# Mutating a nanobody against Cyclin-Q

The target is Cyclin-Q from sand flies (Phlebotominae): MKDVVIDLHARESNKGSRNGVTDYRKSQAAGLPARFLFECSIKLNQKPLTSAMAAIIFHRFYKEVETNKTIYDEFLIAASALYLAGKLKDDPVKIRDVINVTHNTLNRGTAPLELDDEYWTLRDAIVQAELLITRMLKFDLSTVHPHKYMLHYMKSLQGWLGMAMWNSTPIAKTAAAFLQDFHHSPDILNYKPSHIAICCLSLAMQTYGIQVPLTNESNETTYWYNAFVSDLPKVQHWELCDKILKIYETTRGDTKFYNN

The starting binder is a nanobody (VHH): QVQLVESGGGLVQSGDSLRLSCTASGRTFRKYKVGWYRQAPGKRRELVADILASIFIRYADSVKGRFTISRDNTKDTVYLQMNSLKPEDTAVYYCNALRILDGEEYWGKGTQVTVSS

The predicted pose of the binder on its target:
């Protein structure tokens, strides 16, 4: 589990490109559009839940258009997903800000966009893509997020571990980082939000060598999370934890989530 | 009703440059994704490059760094500047215009590009 903490730091060092920033037009790295989505979300000052929603919209869109996914520019879809998510989560951003952040992020170091033909063309593209996303998702934009489950489970863990242990380790911060990082992968669509929350917390506790006290007889077949769910066997818990950890290994291979 | 006219193809030697143009008649390009596709004999048609607005630009891996796509909305024209041409670039090059929202799509008749060794 220490290797996971090391992988988080390796992920930070892999953010770098020329001048410590990603050139999205030239890079061949895996997960590039999701990375662009989260960079733009930070620049737009959107809340974490809004960014998570945008990522879910993005992944659902590409799952829906599977056979035609090369038609749609991934950065355009990412920018439009951010705009749509803002409206859905009562964290709205102005279309002008989305246009400017998108342009600046894809064209680093260039002059700001003027209100000319190029600006209005970008605006039209983002609005068209937003409407396309909504139509392709068949107007079903509701989502159950892992965040509420993770907060609920952390409250119980805090009680079980005690405030001294809880305050001495960054379990909450580490679990939140695993959760945010897992939103970079389309695999997040394949798991229950409650299970994702459990696995993020399991990985965080394992990173710091923390175990939840259980009775002797229940410890062999009963795990800390069985207090919350009955449908997560050890094998499936391990498989999801492995999926989350795999996202830190994507920079080793030539894996591209949506290209090719 | 809308027609796309390609021009600028021809026969050149390896290492040469060509510039293809695609001009629309009867409507503006501004709201369309415009792309260049190519088809070599016995092969499937493949995307070479496309452009939406000024910043959503994509290139096939085989042409990155050699080809540049651009557009001039005042002339309803999209250009493909092809540098450092290779025999493998020999194909019929087609212009495509696609409106993303509803899939309204137009194809040109194509222009031949031949690169000799």
């Amino acid at each position: 589990m220490k290797d996971v903490v090391i992988d988080l730091h390796a992920r930070e060092s892999n953010k770098g490109s020329r001048n410590g920033v990603t050139d999205y037009r030239k890079s061949q790295a895996a997960g590039l559009p999701a990375r662009f989505l989260f960079e733009c979300s930070i620049k737009l000052n959107q809340k974490p839940l809004t960014s998570a929603m945008a990522a879910i919209i993005f992944h659902r869109f590409y799952k829906e258009v599977e056979t035609n996914k090369t038609i749609y520019d991934e950065f355009l879809i990412a920018a439009s997903a951010l705009y749509l998510a803002g409206k859905l989560k009562d964290d709205p951003v102005k279309i002008r800000d989305v246009i400017n952040v998108t342009h600046n992020t894809l064209n680093r170091g260039t002059a700001p966009l003027e209100l000319d033909d190029e600006y209005w063309t970008l605006r039209d593209a983002i609005v068209q893509a937003e409407l396309l996303i909504t139509r392709m998702l068949k107007f079903d934009l509701s989502t159950v997020h892992p965040h509420k489950y993770m907060l609920h489970y952390m409250k119980s863990l805090q009680g079980w571990l005690g405030m001294a242990m809880w305050n001495s380790t960054p379990i909450a911060k580490t679990a939140a980082a695993f959760l945010q990082d897992f939103h970079h992968s389309p695999d997040i669509l394949n798991y229950k939000p409650s299970h994702i929350a459990i696995c993020c917390l399991s990985l965080a506790m394992q990173t710091y060598g923390i175990q939840v006290p259980l009775t002797n007889e229940s410890n062999e077949t009963t795990y800390w999370y069985n207090a919350f769910v009955s449908d997560l066997p050890k094998v499936q818990h391990w498989e999801l934890c492995d999926k989350i950890l795999k996202i830190y290994e994507t920079t080793r291979g030539d894996t591209k989530f949506y290209n090719n | 009703q809308v027609q796309l006219v390609e021009s600028g193809g021809g026969l050149v030697q390896s290492g040469d440059s060509l510039r293809l143009s695609c001009t629309a008649s009867g409507r503006t390009f501004r709201k369309y994704k415009v792309g260049w596709y190519r088809q070599a004999p016995g092969k499937r048609r493949e995307l070479v490059a496309d452009i939406l607005a000024s910043i959503f630009i994509r290139y096939a891996d085989s042409v990155k760094g050699r080809f540049t796509i651009s557009r001039d909305n005042t002339k309803d024209t999209v250009y493909l500047q092809m540098n450092s041409l290779k025999p493998e670039d020999t194909a019929v090059y087609y212009c495509n215009a696609l409106r993303i929202l509803d899939g309204e799509e137009y194809w040109g008749k194509g222009t031949q590009v031949t690169v000799s060794s």

The site is largely helical. The binder's CDR2 lies against target Phe75, Leu76, Thr102, Leu106 and Leu122, and CDR3 reaches target Tyr72 and the helix running from Gln128 to Arg135. CDR1 meets target Ile71, Thr121 and Asp124.

All structures and outcomes here come from computation, and none has been measured. Numbering is sequential along each chain, not by an antibody scheme. Every mutation is in the binder, and each variant is compared with the current lead, initially the starting design.

## p.Lys33Arg and p.Glu105Gln

With p.Lys33Arg and p.Glu105Gln together, predicted binding worsens. In CDR1, Lys33 packs against target Ile71 and hydrogen-bonds to its backbone, while Glu105 in CDR3 has no stable partner. The variant cannot be placed reliably on the target, and neither mutation can be singled out as the cause.

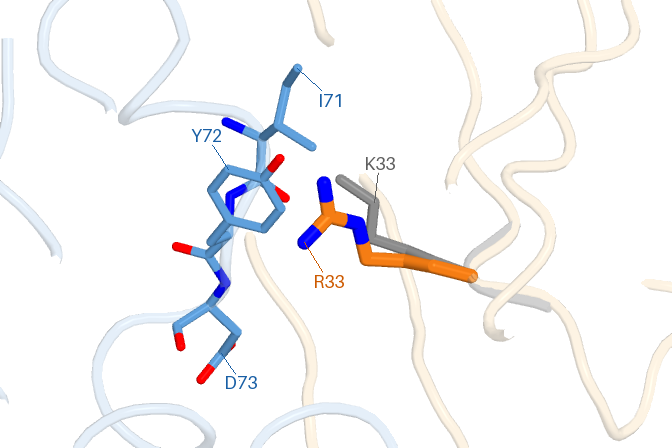
The p.Lys33Arg mutation on the lead's pose, with the old side chain gray, the new one orange and target Ile71, Tyr72 and Asp73 blue. The close-ups each come from a single predicted structure, whose polar contacts are dashed; a bond that most other predictions lack is treated as absent in the text.

## p.Lys31Ser and p.Ile55Gly

For p.Lys31Ser with p.Ile55Gly, predicted affinity is compromised. Lys31 in CDR1 only grazes target Asp124 and Gln128, whereas Ile55 in CDR2 nestles against target Thr102, His103, Leu106 and Leu122. No dependable pose emerges. Glycine would remove that packing and loosen the loop, making it the likelier cause, though it is not tested alone.

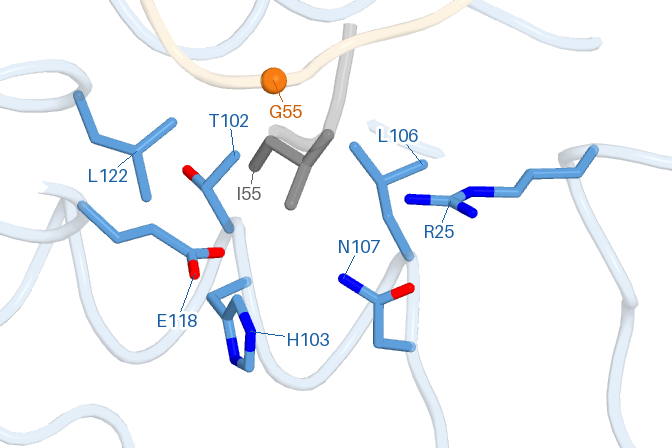
The p.Ile55Gly mutation on the lead's pose, near target Thr102, His103, Leu106 and Leu122.

## p.Asp102Glu

The complex bearing p.Asp102Glu is predicted to be about as tight as the lead's. This CDR3 residue trades a glancing contact with target Arg135 for one with target Gln128, and binder Ser54 gains a backbone hydrogen bond to target Glu118. A longer acid seems to matter little at this margin, and Asp102 stays.

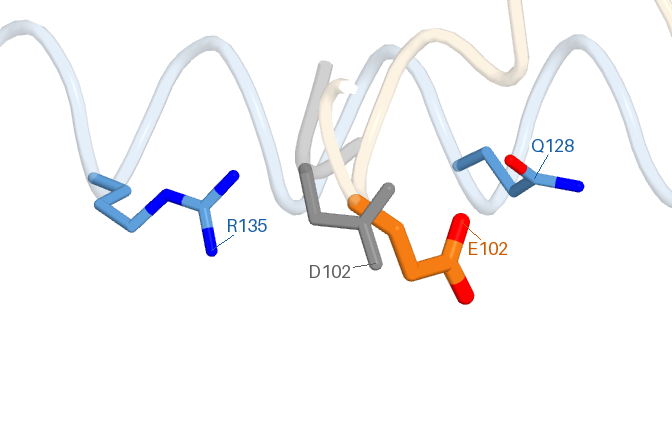
The p.Asp102Glu mutation beside target Gln128 and Arg135.

## p.Lys31Arg

After p.Lys31Arg, the binder is expected to bind much as before. Arginine forms a salt bridge with target Asp124, which lysine only brushes. Ion pairs at an interface edge compete with water, which may explain why this one adds so little. The lead keeps Lys31.

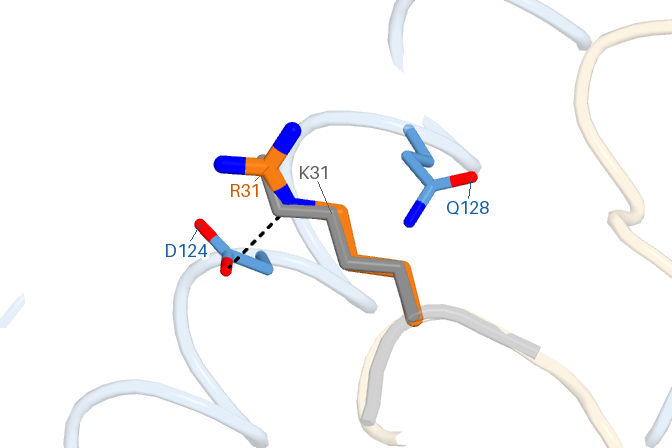
The p.Lys31Arg mutation beside target Asp124 and Gln128.

## p.Phe56Arg

Placed in the current lead, p.Phe56Arg shifts predicted binding unfavorably. The CDR2 phenylalanine sits among target Asp73, Phe75, Leu76, Thr102, Leu106 and Leu122, and with arginine no trustworthy pose is found. Despite the nearby aspartate, this pocket is mostly nonpolar and probably suits a compact ring better than a long, charged chain.

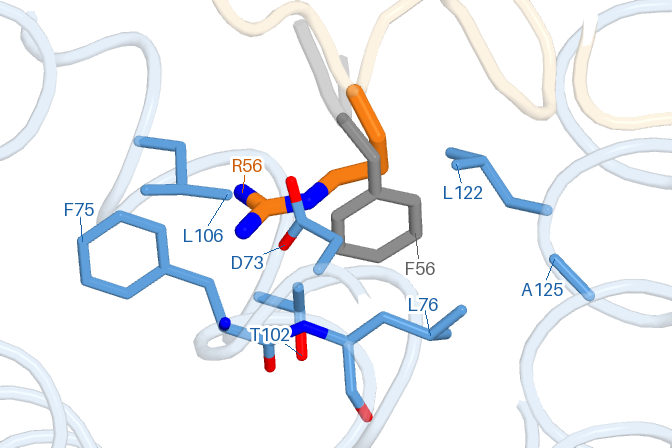
The p.Phe56Arg mutation on the lead's pose, among target Asp73, Phe75, Leu76, Leu106 and Leu122.

## p.Leu52Ile and p.Phe56Trp

With p.Leu52Ile and p.Phe56Trp, both in CDR2, modelled binding weakens. Leu52 rests on target Ala125 and Phe56 fills its pocket, but the variant's placement is uncertain. Tryptophan may be too large, or isoleucine's branching may fit poorly. Either way, keeping both residues hydrophobic is not enough.

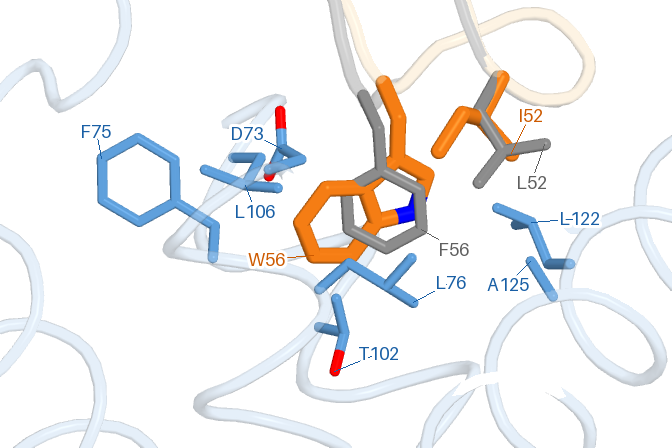
The p.Leu52Ile and p.Phe56Trp mutations on the lead's pose, near target Phe75, Leu76, Leu122 and Ala125.

## p.Gly103Leu

For p.Gly103Leu, predicted affinity improves. Glycine at this CDR3 position makes no lasting contact, whereas leucine packs against target Ile71. Covering that nonpolar side chain plausibly outweighs the accompanying loss of packing between binder Ile100 and target Leu132. This variant becomes the current lead.

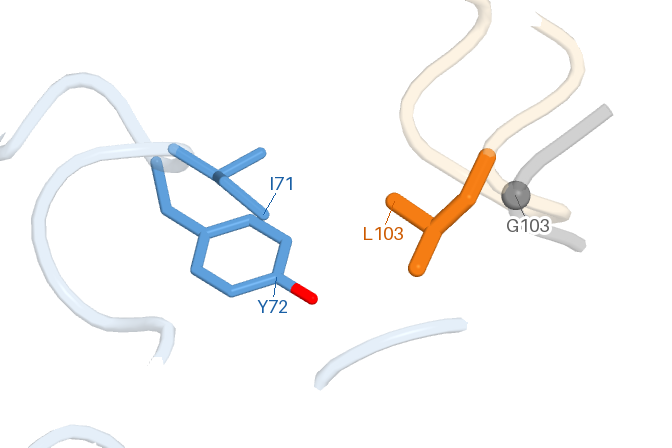
The p.Gly103Leu mutation beside target Ile71 and Tyr72.

## p.Lys33Gln

The complex bearing p.Lys33Gln is predicted to be tighter than the lead's. Glutamine keeps the hydrogen bond to the backbone of target Ile71, and binder Arg58 regains its own bond to that backbone. A neutral amide may serve this spot without the cost of partly burying a charge. Gln33 is carried forward.

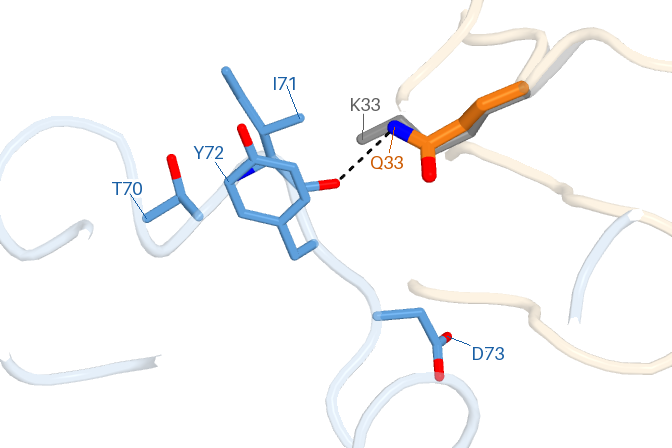
The p.Lys33Gln mutation beside target Thr70, Ile71, Tyr72 and Asp73.

## p.Tyr32Leu

After p.Tyr32Leu, the binder is expected to bind more tightly. Neither residue at this CDR1 position touches the target consistently, and binder Ile100 and Leu101 actually lose contacts with target Gln128. The contacts do not explain the gain, which could reflect a change in loop shape. Leu32 joins the lead.

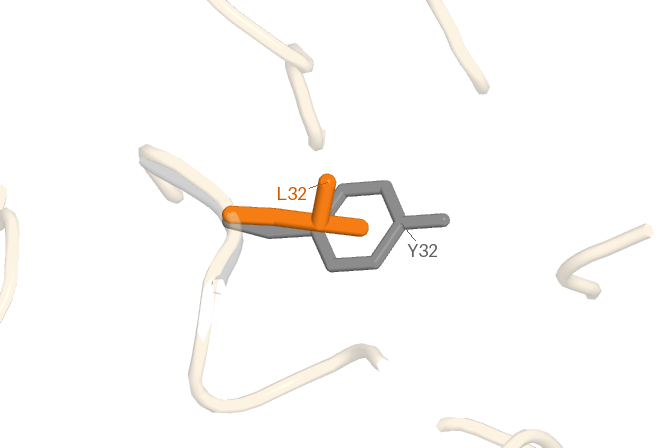
The p.Tyr32Leu mutation, with no target residue close enough to draw.

## p.Glu105Gln

Placed alone in the current lead, p.Glu105Gln shifts predicted binding unfavorably. Position 105 stays clear of the target, but its CDR3 neighbors rearrange: Leu101 leaves target Leu132 and Leu103 leaves target Ile71, although Ile100 gains target Gln128. Binder Asp50 also approaches the like-charged target Asp73. The effect appears indirect, and Glu105 stays.

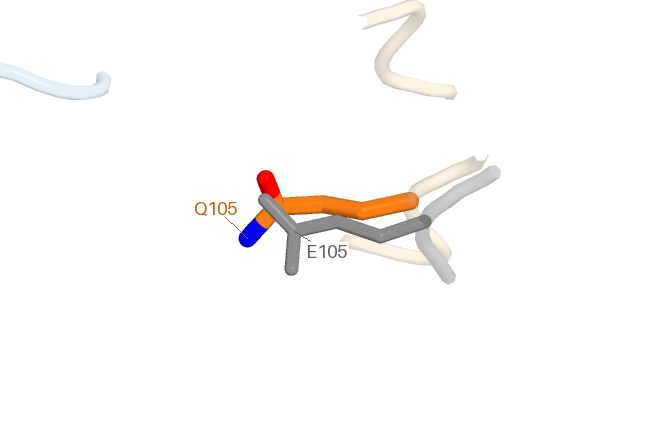
The p.Glu105Gln mutation, with no target residue close enough to draw.

## p.Ile57Asp

With p.Ile57Asp, predicted binding worsens sharply. Ile57 in CDR2 only skims target Arg25 and Asp73. Aspartate forms a salt bridge with Arg25, but the pose shifts. Binder Ile55 loses its backbone hydrogen bond to Arg25, while binder Ser54 and Arg58 stop packing against target Glu118 and Asp73, respectively. The new ion pair seems to cost CDR2 its fit, and Ile57 stays.

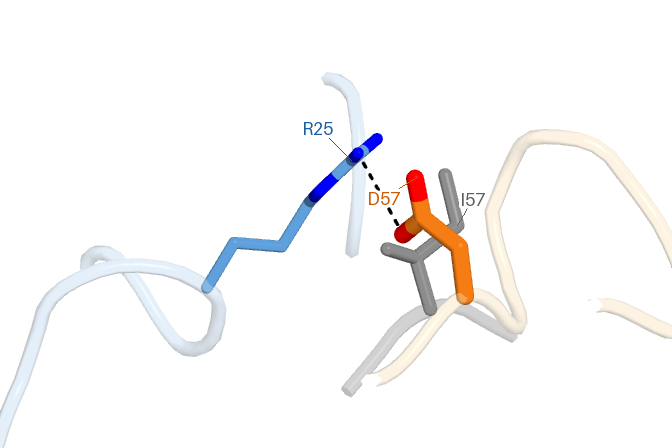
The p.Ile57Asp mutation beside target Arg25.

## p.Leu52Tyr and p.Ile100Leu

For p.Leu52Tyr with p.Ile100Leu, predicted affinity improves. Tyrosine keeps the contact with target Ala125 and extends to target Leu76. In CDR3, leucine holds on to target Tyr72 but gives up target Ala129. This comparison alone cannot divide the credit, and both mutations enter the lead.

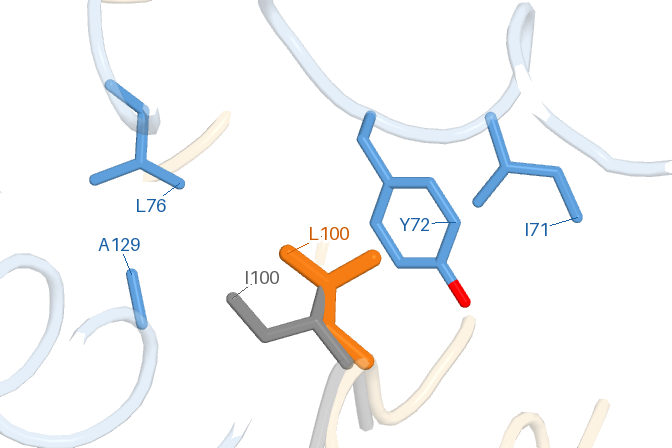
The p.Ile100Leu mutation near target Ile71, Tyr72, Leu76 and Ala129.

## p.Glu105Gln alongside Tyr52 and Leu100

The complex bearing p.Glu105Gln in this background is predicted to be looser than the lead's. Position 105 again has no stable partner, and the only contact change is added packing between binder Leu100 and target Leu132. That does not account for the loss. Glutamate may support the loop or the binder's charge balance, and it is retained.

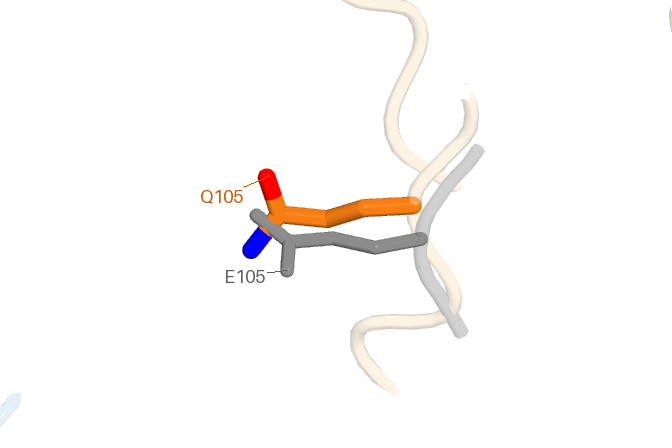
The p.Glu105Gln mutation, with no target residue near enough to show.

## p.Leu100Ile

After p.Leu100Ile, the binder is expected to bind more tightly. Leucine packs only against target Tyr72, while the restored isoleucine also reaches target Ala129 and Leu132, suggesting that its branching fits better. Binder Lys31 also settles against target Asp124.

This variant becomes the current lead. It differs from the lead that preceded p.Leu52Tyr only at position 52, so Tyr52 earns the credit for the earlier predicted gain.

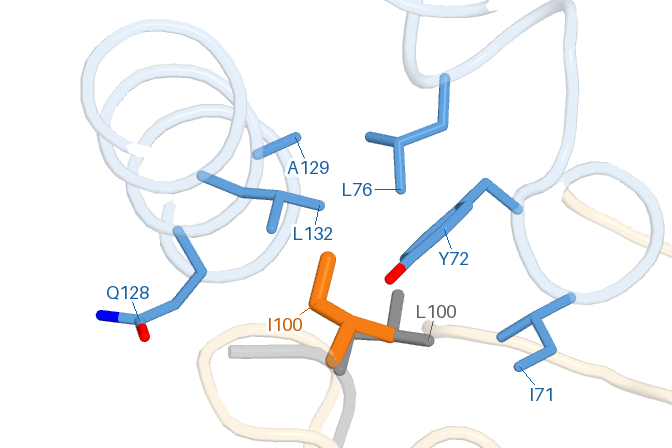
The p.Leu100Ile mutation near target Tyr72, Ala129 and Leu132.

## p.Ile100Glu and p.Asp102Gln

Placed in the current lead, p.Ile100Glu and p.Asp102Gln shift predicted binding very unfavorably. Glu100 abandons target Tyr72, Ala129 and Leu132 and merely grazes Gln128. Gln102, like aspartate, only brushes target Arg135. Binder Leu101 slides from target Leu131 toward Gln128 and Ala129, and binder Leu103 loses target Ile71. Placing a charge against a nonpolar patch is the likelier cause, but the mutations are not separated. Neither is kept.

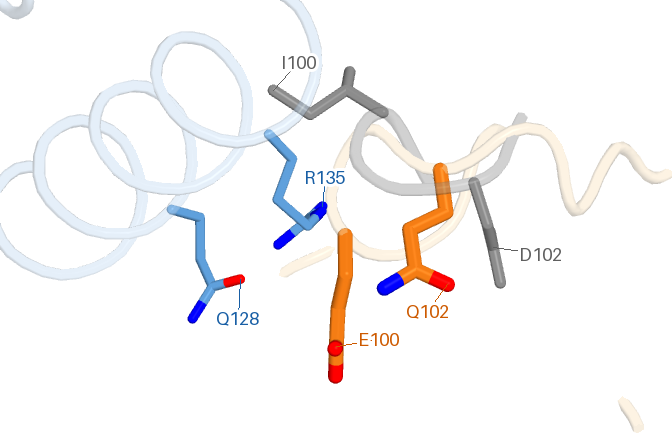
The p.Ile100Glu and p.Asp102Gln mutations near target Gln128 and Arg135, with the old binder laid onto the new pose.

## The resulting design

The best design overall carries p.Tyr32Leu, p.Lys33Gln, p.Leu52Tyr and p.Gly103Leu. It is predicted to bind far better than the starting design, with a confidently modelled interface.

Its sequence is: QVQLVESGGGLVQSGDSLRLSCTASGRTFRKLQVGWYRQAPGKRRELVADIYASIFIRYADSVKGRFTISRDNTKDTVYLQMNSLKPEDTAVYYCNALRILDLEEYWGKGTQVTVSS

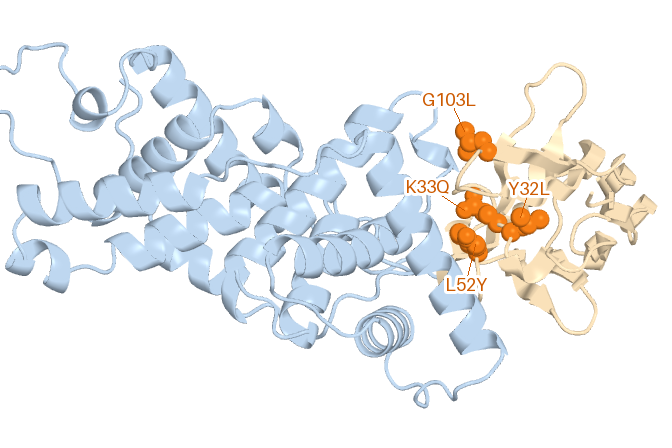
The whole complex, with the target pale blue, the binder pale orange and side chains that differ from the start as orange spheres.

## What Cyclin-Q wants from a binder

The predictions favor well-fitted nonpolar packing from CDR2 and CDR3. In CDR2, binder Ile55 and Phe56 occupy the patch around target Leu106 and Leu122, and Tyr52 spans target Leu76 and Ala125. In CDR3, they favor isoleucine at 100 against target Tyr72, Ala129 and Leu132, with Leu101 on target Leu131 and Leu132, and Leu103 on target Ile71 and Tyr72.

Around this core, they favor neutral Gln33 bonding to the backbone of target Ile71, in a design where Ser54 and Arg58 keep their hydrogen bonds. Leu32 and Glu105 are preferred despite making no stable target contact.

They disfavor arginine at 56, aspartate at 57 and glutamine at 105. Glycine at 55, tryptophan at 56 and glutamate at 100 are also suspect, though each appears only in a pair. New salt bridges, at 31 and 57, bring no predicted gain, so shape and nonpolar coverage look like the better guides at this site.